Reading substitutions in a nanobody against an SCP2 domain

The target is an SCP2 sterol-binding domain-containing protein from Actinomycetes.

Target sequence: MASDTQKPKFGTVEVYELLANILNADPKWRDLAKPISYTMVYAYTAPIDKRFLLKFHQGEVVEVRDLLPGEEATADFVISGAPMVWRDLIQQKLSPTVAMASGKVKIKGSQAALLRHMKRFNYLISQLCSMDLEFS

Starting nanobody, numbered sequentially along the chain: EVQLQESGGGLVQAGGSLRLSCAASGSTSSIVQHGWYRQAPGKQREVVAVIFSNGLILYVDSVKGRFTISRDNAKNTVYLQMNSLKPEDTAVYYCNVILDSPFDLEEWGKGTLVTVSS

All structures and binding outcomes here are computed predictions, untested by experiment.

What does D100G do in the binder's CDR3, where the aspartate only grazes target V98? It is predicted to boost binding, and this variant becomes the running best. Glycine brushes target S95 and V98, while binder S101 loses its backbone hydrogen bond to S95. The loop may benefit from added flexibility or from shedding a charge.

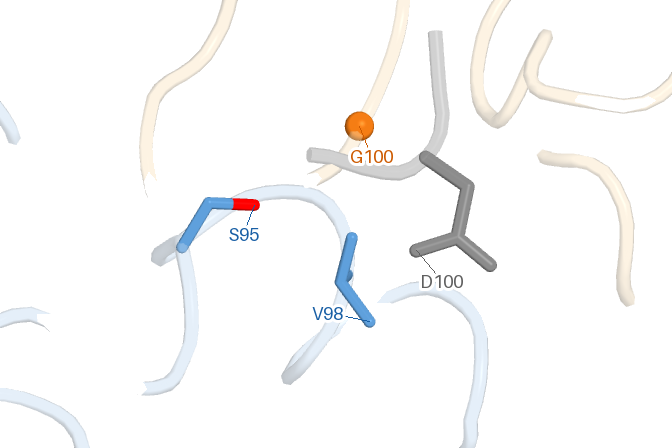
D100G beside target S95 and V98, with the old side chain gray, the new residue orange and the target's residues blue. Dashes in these pictures mark polar contacts in a single prediction; the text goes by what most predictions agree on, which may be fewer bonds.

How does I57F fare at a CDR2 position with only glancing contact to target Q111? The modelled interface deteriorates sharply. The phenylalanine's backbone hydrogen-bonds to Q111, so the contacts do not explain the loss.

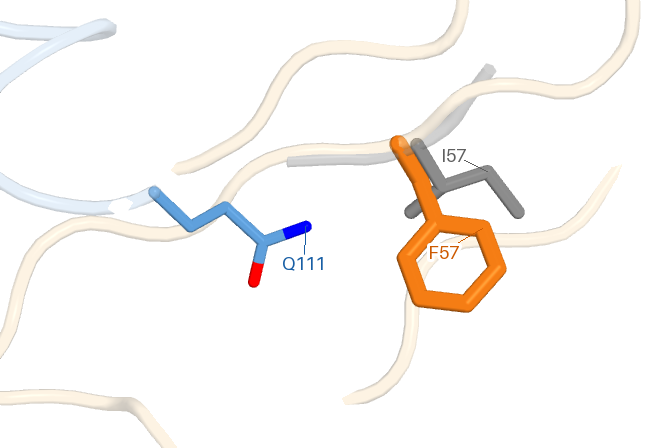
I57F beside target Q111.

Binder D104, in CDR3, hydrogen-bonds to target S95 and T97, so what follows from D104T? This variant is far less likely to bind, by the model, which cannot place it reliably. Threonine probably cannot reproduce the way a carboxylate accepts bonds from these neighboring hydroxyls.

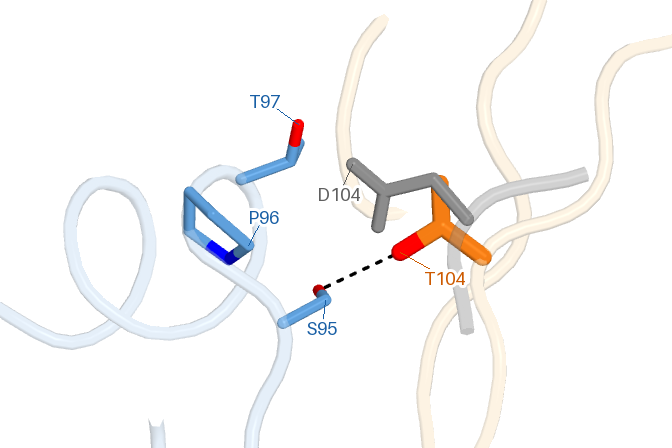
D104T with target S95, P96 and T97.

What about S53L, which enlarges a CDR2 residue that scarcely reaches target A101? It is expected to hurt. Leucine makes no more contact than serine did, and although binder D104 engages target T97 more fully, binder N54 loses its hydrogen bond to the backbone of target M100. The substitution may nudge its neighbor out of position.

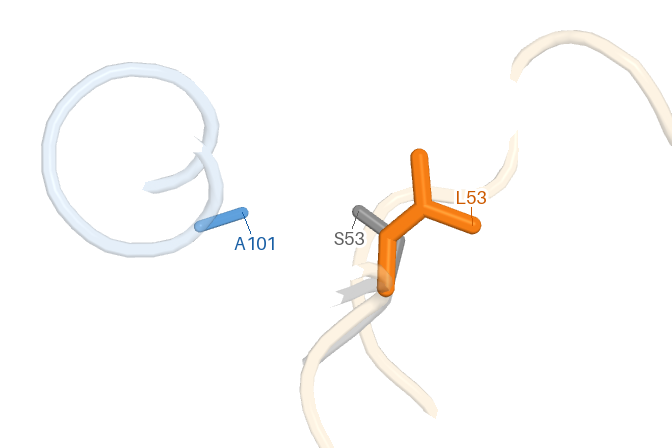
S53L near target A101.

Binder N54 itself lies against target A101 and hydrogen-bonds to the backbone of M100 and A101. What happens with N54W? Binding is predicted to diminish greatly, and no dependable pose emerges. A bulky indole is unlikely to fit where the small amide meets the target's backbone.

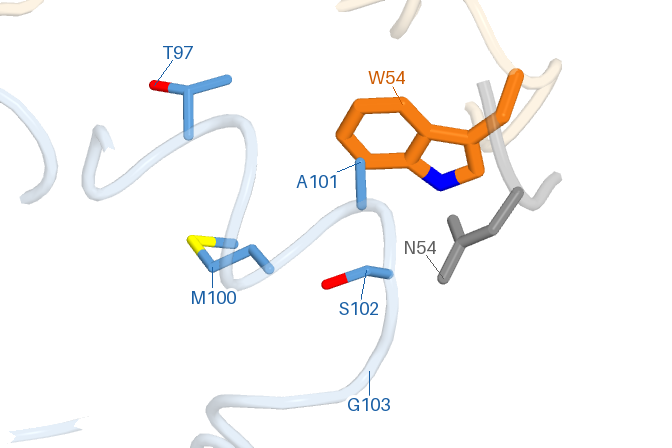
N54W with target T97 and M100 through G103.

In CDR3, binder I98 rests on target T97. What is the effect of I98H? The substitution is predicted to be deleterious. Histidine still meets T97, and binder S101 regains its backbone bond to target S95, but a polar ring may suit the threonine's methyl group less well than isoleucine does.

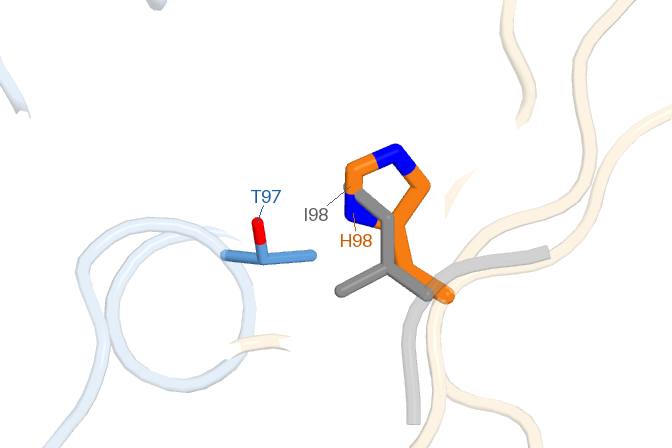
I98H beside target T97.

How does F103H alter matters where the binder's CDR3 phenylalanine leans on target Q92? It is predicted to be neutral and is not carried forward. Histidine hydrogen-bonds to Q92, perhaps making up for the packing it gives away.

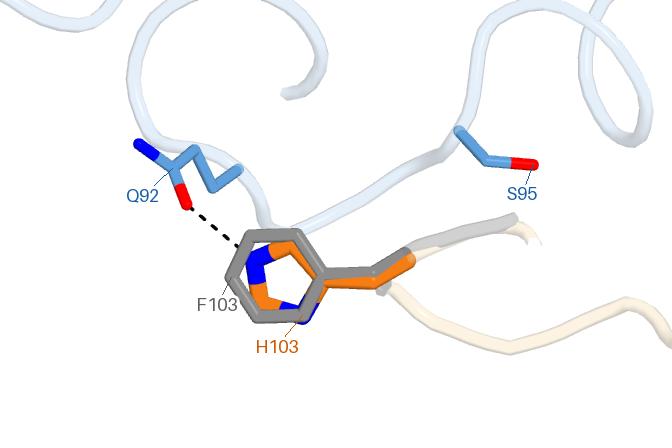
F103H with target Q92 and S95.

Binder V32, in CDR1, nestles against target T97 and V98. What comes of V32T, which keeps its shape but swaps a methyl for a hydroxyl? It is expected to hurt badly, and the model finds no convincing arrangement of the complex. The likely cost is burying a polar group against a nonpolar surface.

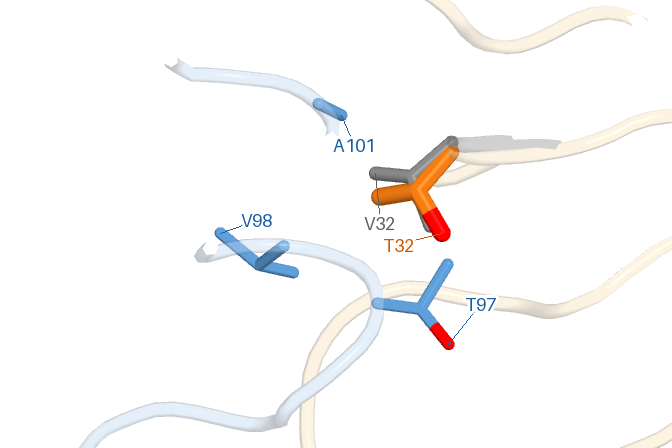
V32T laid onto the earlier design's pose, with target T97, V98 and A101.

What does L58I do to a CDR2 leucine that spans target Q111, L114 and L115? The modelled interface deteriorates. Isoleucine keeps Q111 and L115 but misses L114, and binder D61 comes away from target A112. Branching nearer the backbone seems to fit this surface less well.

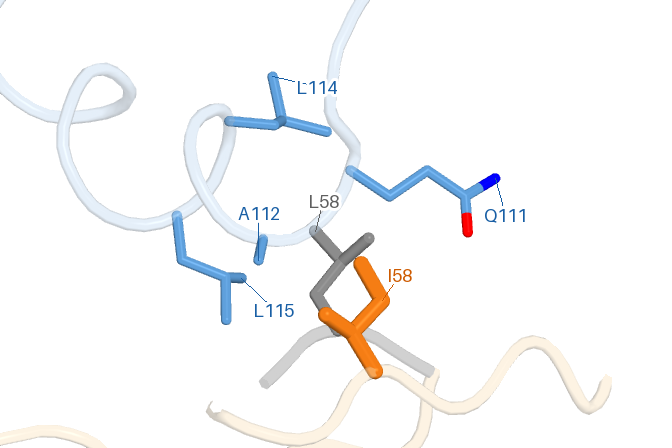
L58I with target Q111, A112, L114 and L115.

Back at binder D104, with its hydrogen bonds to target S95 and T97, how does D104E compare? It is predicted to diminish binding. Glutamate retains those bonds, adds one to the T97 backbone and lies along target S95, P96 and T97. Extra contacts need not mean a better fit, since the longer side chain may be strained or costlier to hold still.

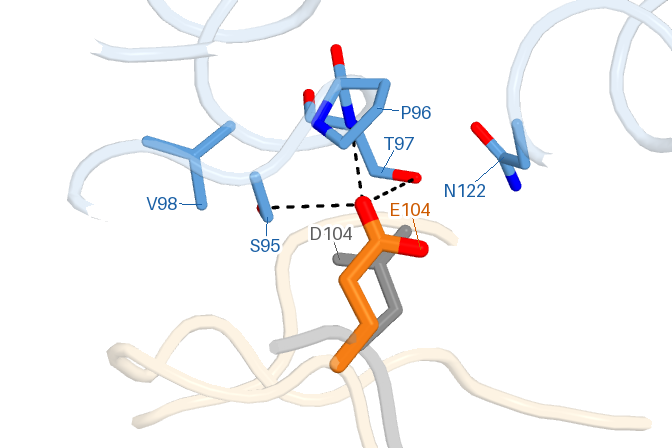
D104E with target S95 through V98 and N122.

What if L58Y puts an aromatic ring where the binder's leucine meets target Q111, L114 and L115? By the model, binding becomes much less likely. No trustworthy pose is found, possibly because the rigid ring is too large to settle against this helix.

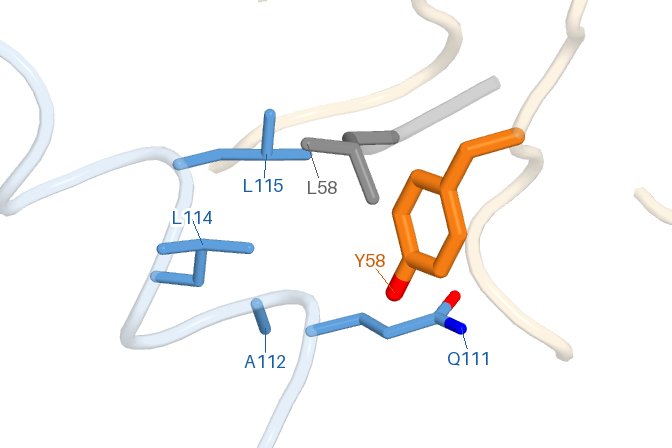
L58Y with target Q111, A112, L114 and L115.

How does I98N fare, bringing an amide to the spot where the binder's isoleucine touches target T97? It is expected to hurt. Asparagine stays against T97 and hydrogen-bonds to it, while binder D61 loses contact with target A112. Taken with histidine, this suggests that nonpolar packing is worth more here than a polar partner.

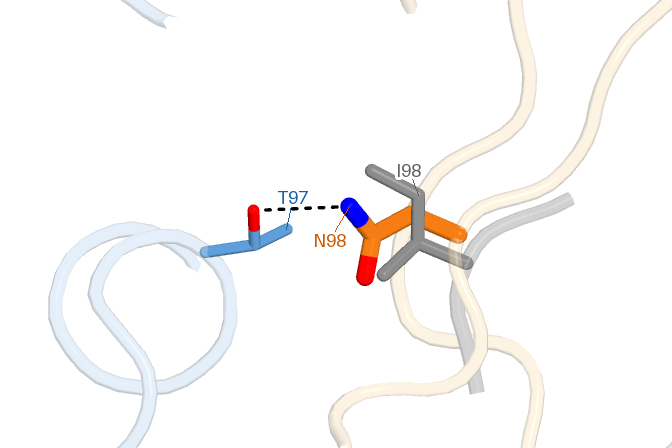
I98N beside target T97.

Binder S53 only skims target A101, so what does adding a charge with S53D do? The modelled interface deteriorates markedly. Aspartate finds no lasting partner, binder N54 loses its bond to target M100, and binder D61 and I98 leave target A112 and T97, respectively. Binder P102 gains contact with target Q92, and binder D104 bonds to the T97 backbone. Both replacements of this serine disturb N54, suggesting that it helps shape CDR2.

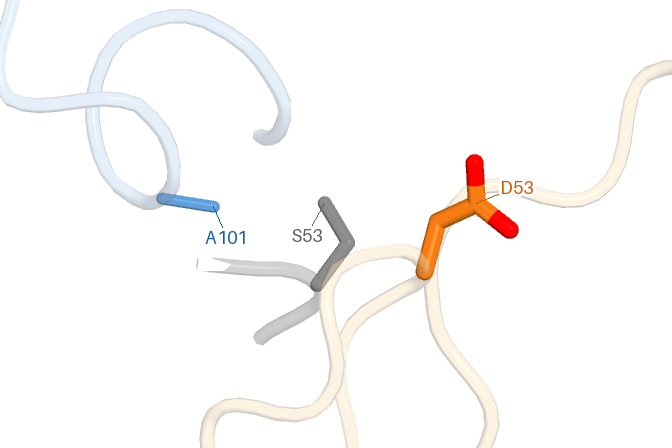
S53D near target A101.

What results from L58N, a polar residue of similar size in place of the binder leucine lying on target Q111, L114 and L115? It is predicted to be strongly deleterious, leaving the binding pose uncertain. An amide would probably give up water with little in return from the target's leucines.

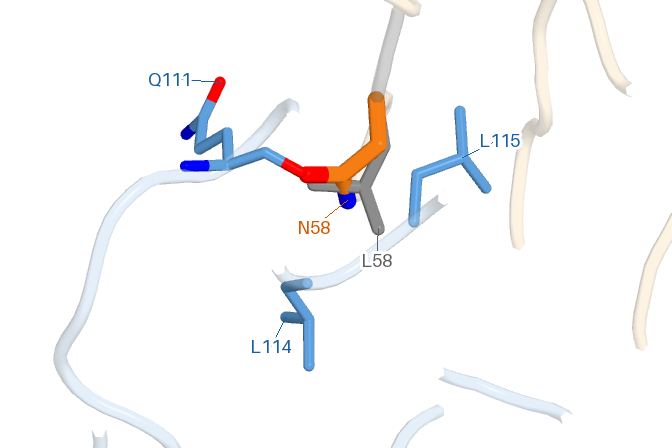
L58N laid onto the earlier design's pose, with target Q111, L114 and L115.

Binder V50, in CDR2, also sits against target L115. How does it respond to V50T? The variant is less likely to bind, by the model. The contact persists, but a hydroxyl is presumably a poorer neighbor for leucine than a methyl.

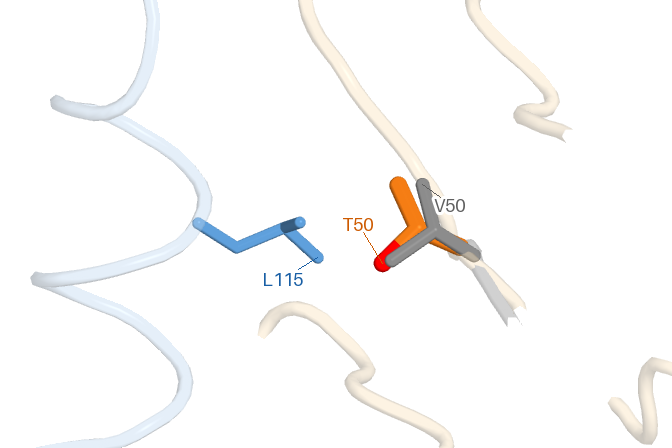
V50T beside target L115.

What does F52Y bring to the CDR2 ring that covers target T97, M100 and A101? It is predicted to be beneficial and joins D100G in the running best. Tyrosine covers the same residues with no new hydrogen bond to the target, so the contacts leave the gain unexplained.

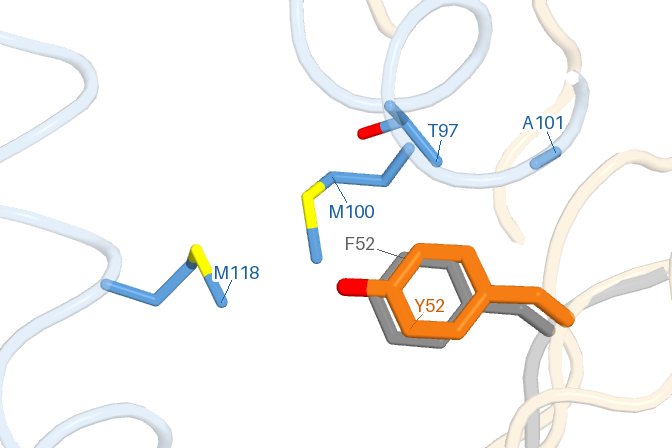
F52Y with target T97, M100, A101 and M118.

And V50I, which adds a carbon where the binder's valine meets target L115? Predicted binding is essentially unchanged, and valine stays. Isoleucine keeps the same contact, suggesting that nonpolar character matters more here than a small difference in size.

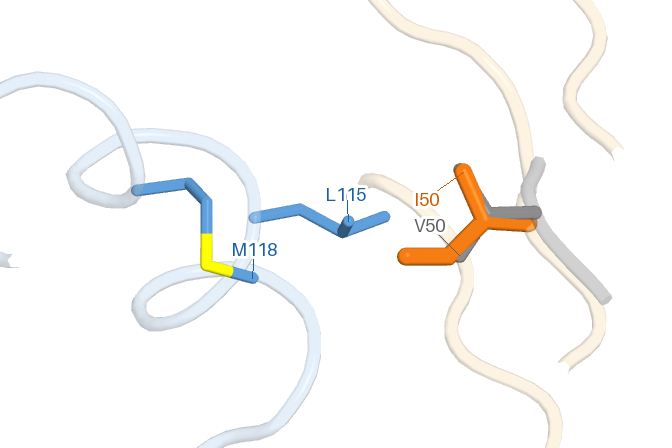
V50I with target L115 and M118.

In the running best, binder L58 now contacts target Q111 and L115. What does L58M do? The modelled interface improves, and the substitution is kept. Methionine reaches target L114 as well. Its flexible, unbranched, nonpolar chain may follow the helix better than the branched, aromatic or polar alternatives.

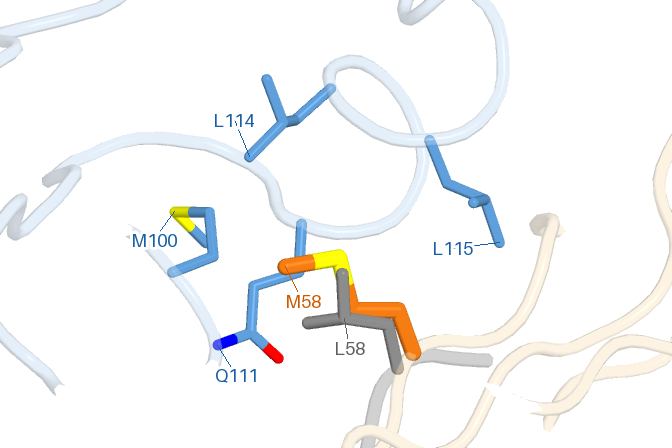
L58M with target M100, Q111, L114 and L115.

The best design overall is D100G+F52Y+L58M, which has a confidently modelled interface and is predicted to be far more likely to bind than the start.

Final sequence: EVQLQESGGGLVQAGGSLRLSCAASGSTSSIVQHGWYRQAPGKQREVVAVIYSNGLIMYVDSVKGRFTISRDNAKNTVYLQMNSLKPEDTAVYYCNVILGSPFDLEEWGKGTLVTVSS

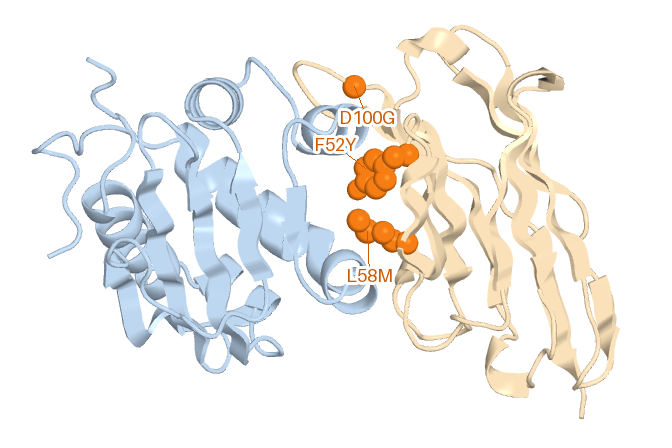
The final complex, with the target pale blue, the binder pale orange and the side chains that differ from the start as orange spheres.

The predictions favor a binder that lays mostly nonpolar side chains on two helical patches of this target. Around target T97 to A101, that means valine at binder position 32, isoleucine at 98 and an aromatic ring at 52, preferably tyrosine. Around target L114 and L115, it means methionine at binder position 58 and valine or isoleucine at 50, alongside framework V47 and V60.

The favored polar anchors are short: binder N54 for the backbone of target M100 and A101, and binder D104 for target S95 and T97. In the final model, binder D61 also forms a salt bridge with target R116, and binder P102 meets target K93 and the S95 backbone, though neither position was varied. Elsewhere in the binder, the model prefers glycine at 100, serine at 53 and isoleucine at 57, and accepts phenylalanine or histidine at 103.

The predictions argue against polar side chains at binder positions 32, 50, 58 and 98, against large rings at 54, 57 and 58, and against trading D104 for threonine or glutamate. They also caution against treating a residue with little target contact as free to change, or an added hydrogen bond as a sure gain.